Variants of a nanobody designed against a bacterial dehydrogenase

The target, a bacterial dehydrogenase: MKKFFLFAFALFLSTSLHAQTEKELITDTINDYIEGTSYGNQDQVRNAFHPDLNLYSIRNGKLNVWFGQDYINGIIEGRDTGRKGKILSIDYENDVAVAKAEIIIPGRDAPFIDYFMLAKADGKWTIIHKAYTVKTSD

The starting nanobody, numbered sequentially along its chain: QLQLVESGGGLVQAGGSMRLSCAASGSIIKSVMGWHRQAPGKQRELVAAISMVVEIEDDSVKGRFTISRDNTKNTVYLQMNSLKVEDTAVYYCARRKIINGKPYYYWGQGTQVTVSS

The predicted pose of the binder on its target:
């Protein structure tokens, strides 16, 4: 009797903790990207990115593609850019997620809005694509 | 061992405000710090987290709670505004580290927040 109740209670707690961990793991992946671009750490950004990741934006009405490896190679090691981010939303289902963040870069008139698509493979969340735009004013 | 000490909890009326503090015994610069809460009969849940460069607030408290940090005092704060009865819980300060792809949490002892109607 007592062993049966204890076993059921422990199983319930484990399941609940697992559900909360996924958003925290996604946040950790996004932190690697923002921290790596803020303090100039190419390897930290590389850890957050899927190797085939690209960055997408609209420039002069047309799709602009920034190859992810070129983006990473353009990061000046050790340079503090002062970037900061606020994650505005995380929406995930199973092993796929979409996240939105506001990125503030010192010296720019307006922040960027980054949309991340993420996937979990072998227990690790990586950013597989990013689309971004300048935050519009009212 | 890094110690985390929460303070600032207590009794407050609905609609009121409260500020929680979490003093760490060592540097928090390289840490992801956070606040979690556990209401009676519920699971511990993330409220907010902050690193040197990123912050997030859970949807349930967005617009009402703000996390912040003071690295010179090794202290993390949770400003709680527009409090609801549903915010009643024990609030825990947490330091999270990722070791070999697994999260490890270092918890404070918690501070009770009670919101009365």
């Amino acid at each position: 009797m007592k062993k049966f109740f204890l076993f059921a209670f422990a199983l319930f707690l484990s399941t609940s903790l697992h559900a909360q961990t996924e958003k925290e793991l996604i946040t950790d992946t996004i932190n690697d990207y923002i921290e790596g671009t803020s303090y100039g750490n190419q390897d930290q950004v590389r850890n957050a990115f899927h190797p085939d990741l690209n960055l997408y934006s609209i420039r002069n009405g047309k799709l602009n593609v920034w190859f992810g490896q070129d983006y990473i190679n353009g990061i000046i090691e050790g340079r503090d850019t002062g970037r900061k981010g606020k994650i505005l939303s995380i929406d995930y289902e199973n092993d796929v997620a979409v996240a939105k963040a506001e990125i503030i870069i010192p010296g720019r008139d307006a922040p960027f809005i980054d949309y991340f698509m993420l996937a979990k493979a072998d227990g690790k969340w990586t950013i597989i694509h990013k689309a971004y735009t300048v935050k519009t004013s009212d | 061992q890094l110690q985390l000490v929460e303070s600032g909890g207590g009794l407050v009326q609905a609609g009121g405000s409260m500020r929680l503090s979490c003093a760490a015994s060592g540097s928090i610069i390289k840490s992801v710090m956070g606040w979690h809460r556990q209401a009676p009969g519920k699971q511990r849940e993330l409220v907010a987290a902050i690193s040197m460069v990123v912050e997030i607030e859970d949807d349930s408290v967005k617009g009402r709670f703000t996390i912040s940090r003071d690295n010179t005092k090794n202290t993390v704060y949770l400003q709680m505004n527009s409090l609801k009865v549903e915010d009643t819980a024990v609030y825990y300060c947490a330091r999270r580290k990722i070791i070999n792809g697994k999260p490890y949490y270092y918890w404070g002892q918690g501070t009770q927040v009670t919101v009365s109607s």

Every structure and outcome described here was computed, and none was measured.

The first variant changed the binder's valine 53 to glutamine, and the predicted result was a large setback against the starting design, which served as the initial baseline. Val53, in CDR2, had nestled against the target's Ile34, Glu35 and Tyr39 while its backbone hydrogen bonded to that of Gly85. With glutamine, the binder could not be placed reliably. A longer, polar side chain may have suited this largely nonpolar patch poorly.

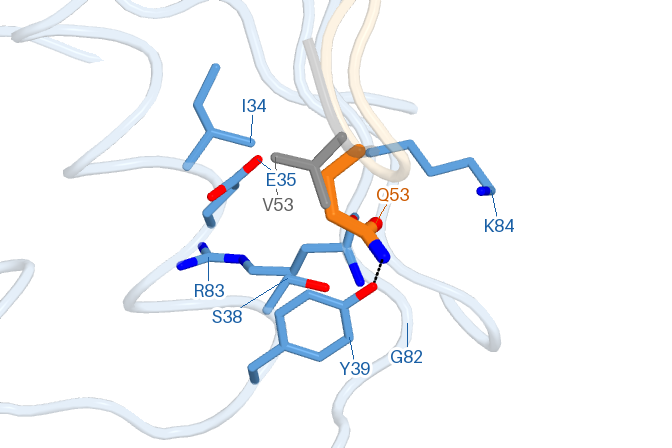
Valine 53 to glutamine, with the old side chain in gray, the new one in orange and target residues including Ile34, Glu35 and Tyr39 in blue. Dashes in these pictures mark polar contacts in a single prediction; the text follows the consensus of the predictions, so the two can differ.

The valine 53 to tryptophan substitution sharply reduced predicted affinity. Again there was no trustworthy model of the complex from which to read new contacts. Tryptophan is hydrophobic, but its fused rings were probably too bulky for the space that valine had occupied.

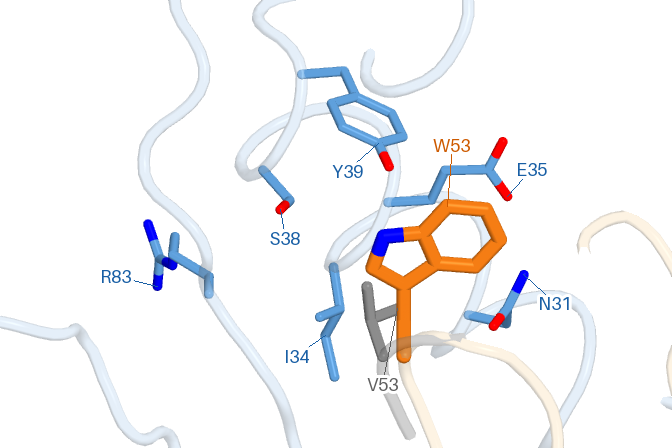
Valine 53 to tryptophan, near the target's Ile34, Glu35 and Tyr39.

With valine 53 changed to isoleucine, the binder was predicted to be inferior, and its position on the target was uncertain. Isoleucine keeps valine's branching and adds only one carbon, so the result suggested a close fit against the target's helix. Val53 stayed.

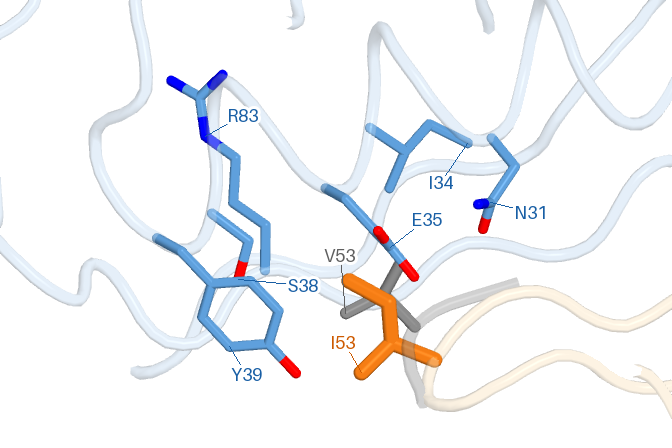
Valine 53 to isoleucine, near the target's Ile34, Ser38 and Tyr39.

With tyrosine 105 changed to arginine in CDR3, the modelled complex seemed more tightly bound. The tyrosine had rested against the target's Glu24 and hydrogen bonded to it, whereas the arginine formed a salt bridge with Asp28. A positive charge plausibly suited this acidic face of the helix.

The whole binder also shifted. Its Gln43 met the target's Thr21, and its Arg44 gained a salt bridge with Glu24 and a hydrogen bond to the backbone of Ala19. In exchange, the binder's Leu46, Ser51 and Val53 lost contacts with Glu24, Asn31 and Ile34, respectively. This variant became the baseline.

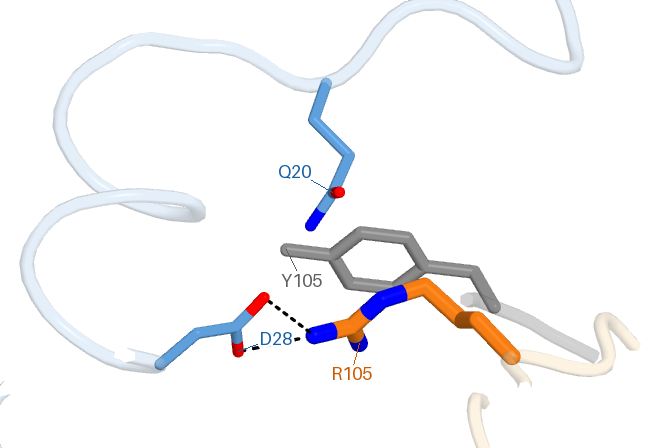
Tyrosine 105 to arginine, with the old binder overlaid on the new pose, near the target's Gln20 and Asp28.

Relative to that baseline, valine 32 to threonine in the binder's CDR1 was predicted to bind worse. Valine had only grazed the target's Asn31 and Glu35, while threonine hydrogen bonded to both, so the contacts alone did not explain the loss. A hydroxyl gives up bonds to water when it enters an interface, and the new bonds may not have repaid that cost.

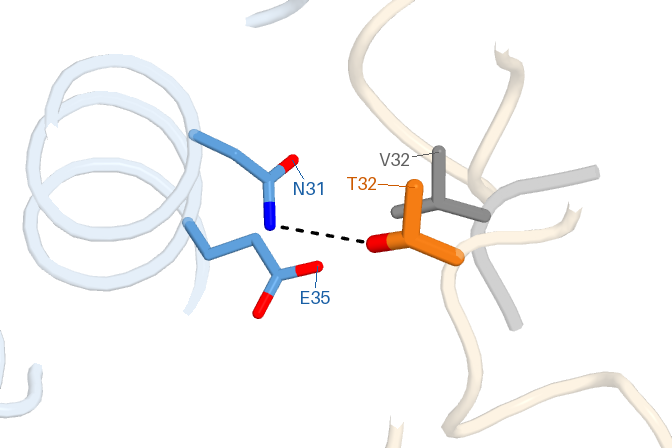
Valine 32 to threonine, beside the target's Asn31 and Glu35.

With valine 54 changed to tyrosine in CDR2, the computed affinity fell. Valine had lain against the target's Asn31, Ile34 and Ile87, spanning helix and strand. Tyrosine kept those neighbours and also reached Thr27. The added contact did not help, perhaps because the ring crowded the site.

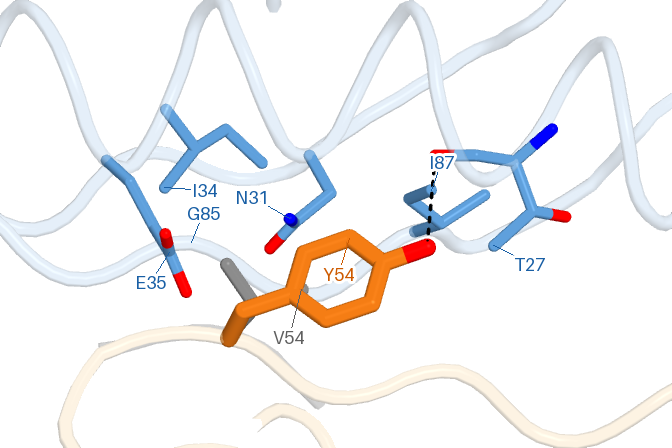
Valine 54 to tyrosine, among the target's Thr27, Asn31, Ile34 and Ile87.

For valine 54 to isoleucine, the prediction was an improvement. Isoleucine stayed against the target's Asn31 and Ile34 but no longer engaged Ile87. Elsewhere, the binder's Val32 settled against Asn31, its Ser51 regained the hydrogen bond to that residue, and its Leu46 met Lys23, while its Gln43 and Arg44 lost their recently acquired contacts. The benefit may have come from this resettling, since the side chain itself gained no partner. Ile54 joined Arg105 in the baseline.

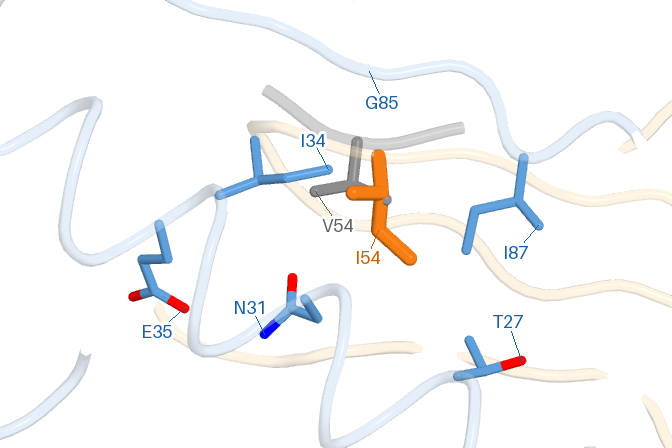
Valine 54 to isoleucine, among the target's Asn31, Ile34 and Ile87.

The arginine 96 to isoleucine substitution in CDR3 reduced predicted affinity. Arginine had lain along the target's Asp28 and formed salt bridges with it and Asp32, whereas isoleucine merely brushed Glu24. The binder moved, bringing its Ile98 against the target's Leu25 and Asp28 and its Pro103 against Thr21, while its Val32, His36 and Leu46 lost packing contacts. The new packing apparently could not replace the charge pairing.

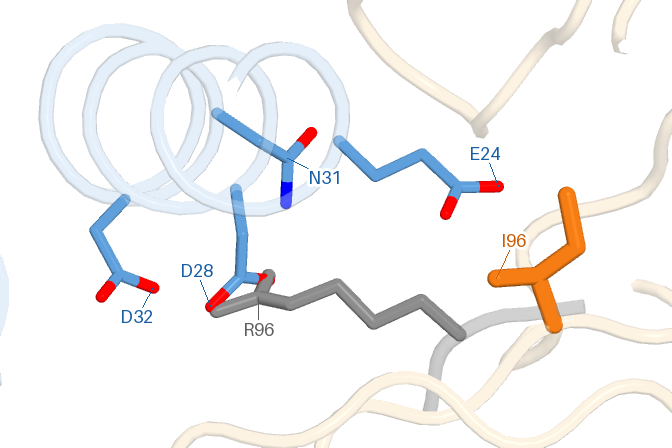
Arginine 96 to isoleucine, near the target's Glu24, Asp28 and Asp32.

With arginine 96 changed to tyrosine, the binder was expected to be far inferior. Tyrosine still leaned on the target's Asp28 and hydrogen bonded to Asp32, but a neutral side chain cannot form salt bridges. The binder's Glu55 also lost its salt bridge with the target's Lys86. Both replacements pointed to a need for positive charge here, and Arg96 stayed.

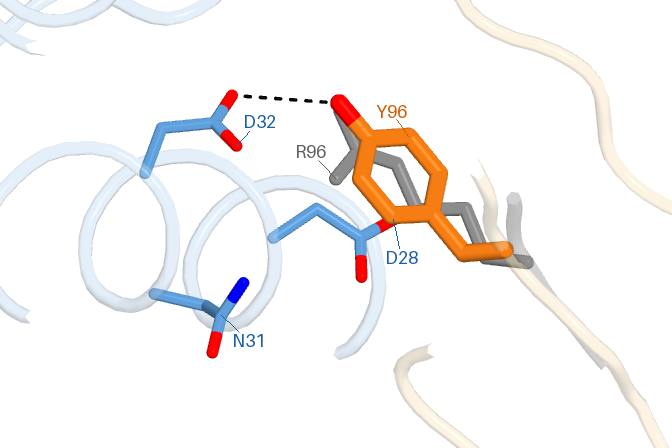
Arginine 96 to tyrosine, near the target's Asp28, Asn31 and Asp32.

With isoleucine 98 changed to threonine in CDR3, the modelled complex seemed about as tightly bound. Isoleucine had only skimmed the target's Asp32 and Gln44, and threonine made no consistent contact. The position appeared to contribute little in this arrangement, and the edit was not kept.

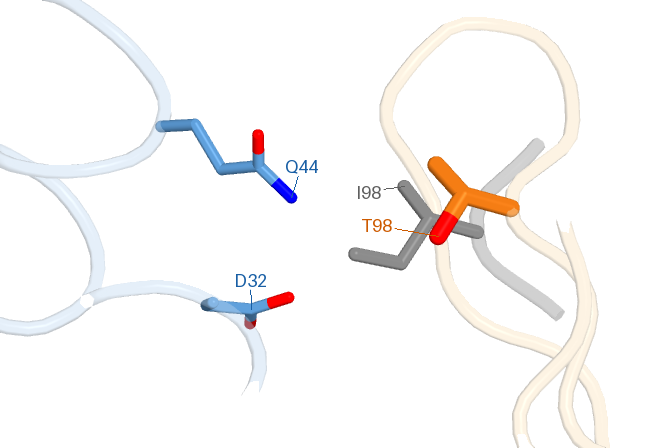
Isoleucine 98 to threonine, near the target's Asp32 and Gln44.

Relative to the baseline, isoleucine 54 to threonine was predicted to bind about the same. Threonine stayed against the target's Asn31, added a hydrogen bond to it, and touched Ile87 in place of Ile34. The contacts of the binder's Gln43 and Arg44 returned, while those of its Val32, Leu46 and Ser51 went. These exchanges seemed to balance, suggesting that the site could accept a compact polar residue too. The baseline retained Ile54.

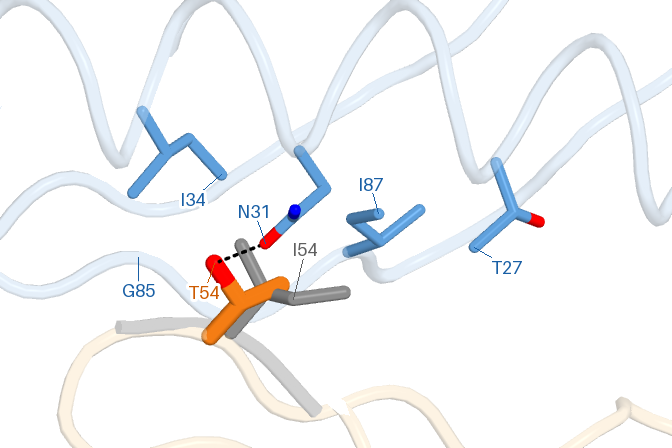
Isoleucine 54 to threonine, among the target's Asn31, Ile34 and Ile87.

With alanine 49 changed to aspartate in CDR2, the computed affinity fell steeply. Alanine had made only glancing contact with the target's Thr27, and the variant had no dependable binding geometry. Aspartate may have been hard to bury there, or repelled by the target's nearby Glu24 and Asp28. Even a residue with little contact can be costly to replace.

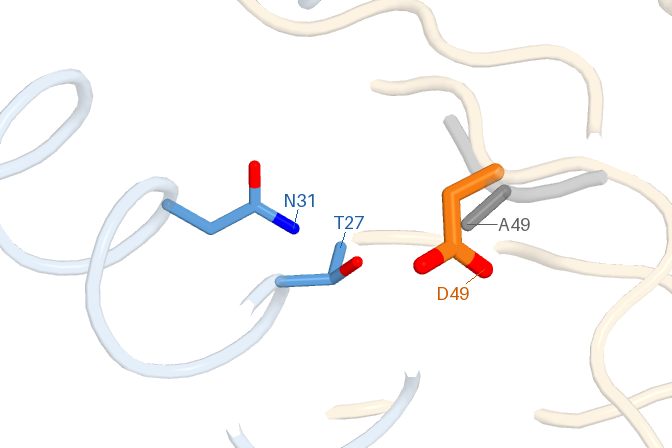
Alanine 49 to aspartate, beside the target's Thr27 and Asn31.

For isoleucine 56 to phenylalanine in CDR2, the prediction was a large improvement. Both side chains pressed against the target's Ile87 and Ile90, so the partners were unchanged, but the broad aromatic ring probably covered these nonpolar strand residues more fully. The gain came even though the binder's Glu55 lost its packing and salt bridge with the target's Lys86. Phe56 was carried forward with Ile54 and Arg105.

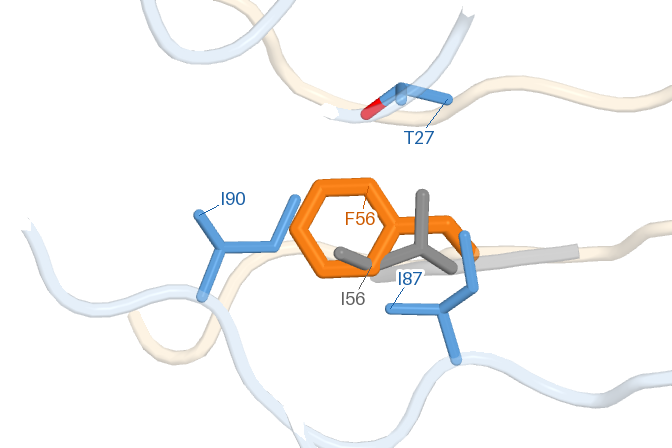
Isoleucine 56 to phenylalanine, near the target's Thr27, Ile87 and Ile90.

The valine 53 to leucine substitution lowered predicted affinity. Leucine preserved the contacts with the target's Ile34, Glu35 and Tyr39 and the backbone bond to Gly85, and the binder's Glu55 again touched the target's Lys86. Nothing in these contacts explained the decline. Every replacement tried here was larger than valine, however, which was consistent with limited room.

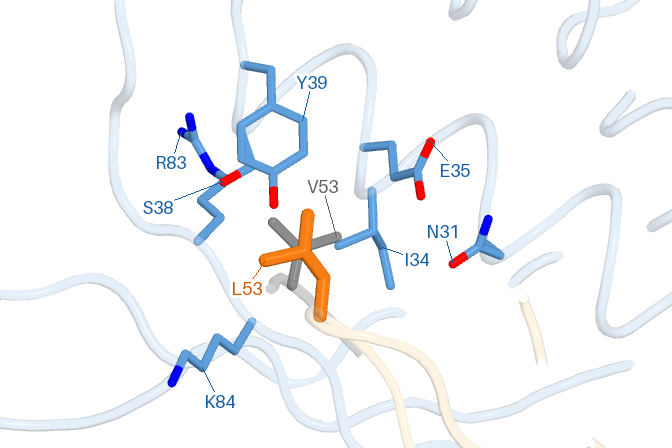
Valine 53 to leucine, near the target's Ile34, Glu35 and Tyr39.

With arginine 105 changed to asparagine, the binder was expected to be inferior. In this baseline, the arginine lay against the target's Glu24 and formed salt bridges with both Glu24 and Asp28. The shorter, neutral asparagine rested on Gln20 instead. The binder's Arg96 picked up packing and a salt bridge with Glu24 but let go of Asp32, as though a lone arginine could not cover the whole acidic stretch.

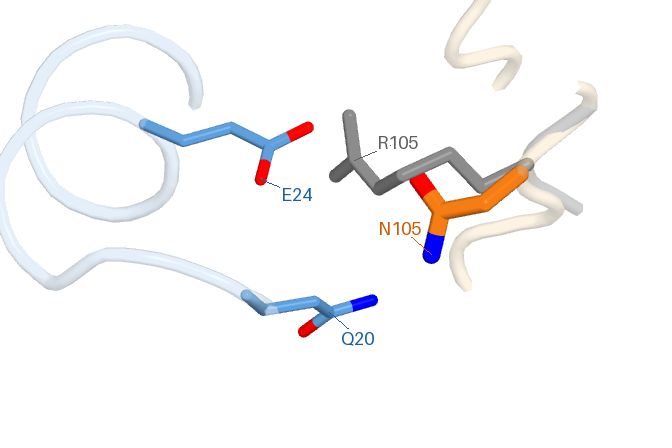
Arginine 105 to asparagine, with the old binder overlaid on the new pose, near the target's Gln20 and Glu24.

With phenylalanine 56 changed to valine, the modelled complex seemed much more loosely bound. Valine reached the target's Ile87 but fell short of Ile90, and the binder's His36 lost its hydrogen bond to the target's Glu24. Like isoleucine, valine was probably too small to make full use of this nonpolar surface.

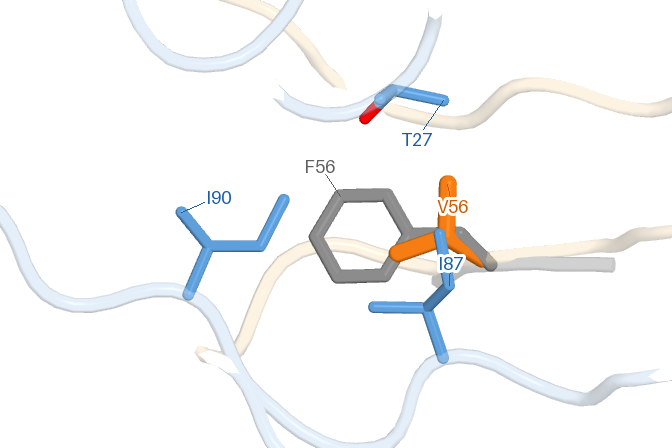
Phenylalanine 56 to valine, near the target's Thr27, Ile87 and Ile90.

The best design combined tyrosine 105 to arginine, valine 54 to isoleucine and isoleucine 56 to phenylalanine. It was predicted to bind far better than the starting nanobody, with a confidently modelled interface.

Its sequence was: QLQLVESGGGLVQAGGSMRLSCAASGSIIKSVMGWHRQAPGKQRELVAAISMVIEFEDDSVKGRFTISRDNTKNTVYLQMNSLKVEDTAVYYCARRKIINGKPYRYWGQGTQVTVSS

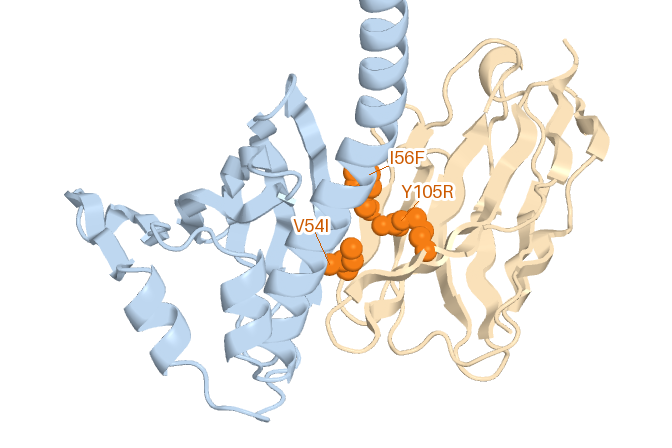
The final complex, with the target in pale blue, the binder in pale orange and the side chains that differ from the start as orange spheres.

Overall, the predictions favored a binder whose CDR2 ran along the target's strand, with the backbones of Val53 and Glu55 hydrogen bonded to the target's Gly85 and Ile87. Position 53 did best with a small, nonpolar valine against the target's Ile34, Glu35 and Tyr39. Position 54 suited isoleucine or threonine beside the target's Asn31, and position 56 benefited strongly from phenylalanine over the target's Ile87 and Ile90. In CDR3, the predictions favored arginines at both 96 and 105, facing the target's acidic Glu24, Asp28 and Asp32.

They argued against enlarging binder position 53, placing tyrosine at 54, shrinking 56 or removing either CDR3 charge. They also disfavored aspartate at 49 and threonine at 32, even though the latter added hydrogen bonds. Fitting size to each nonpolar site and matching charge along the helix appeared to matter more than simply adding contacts.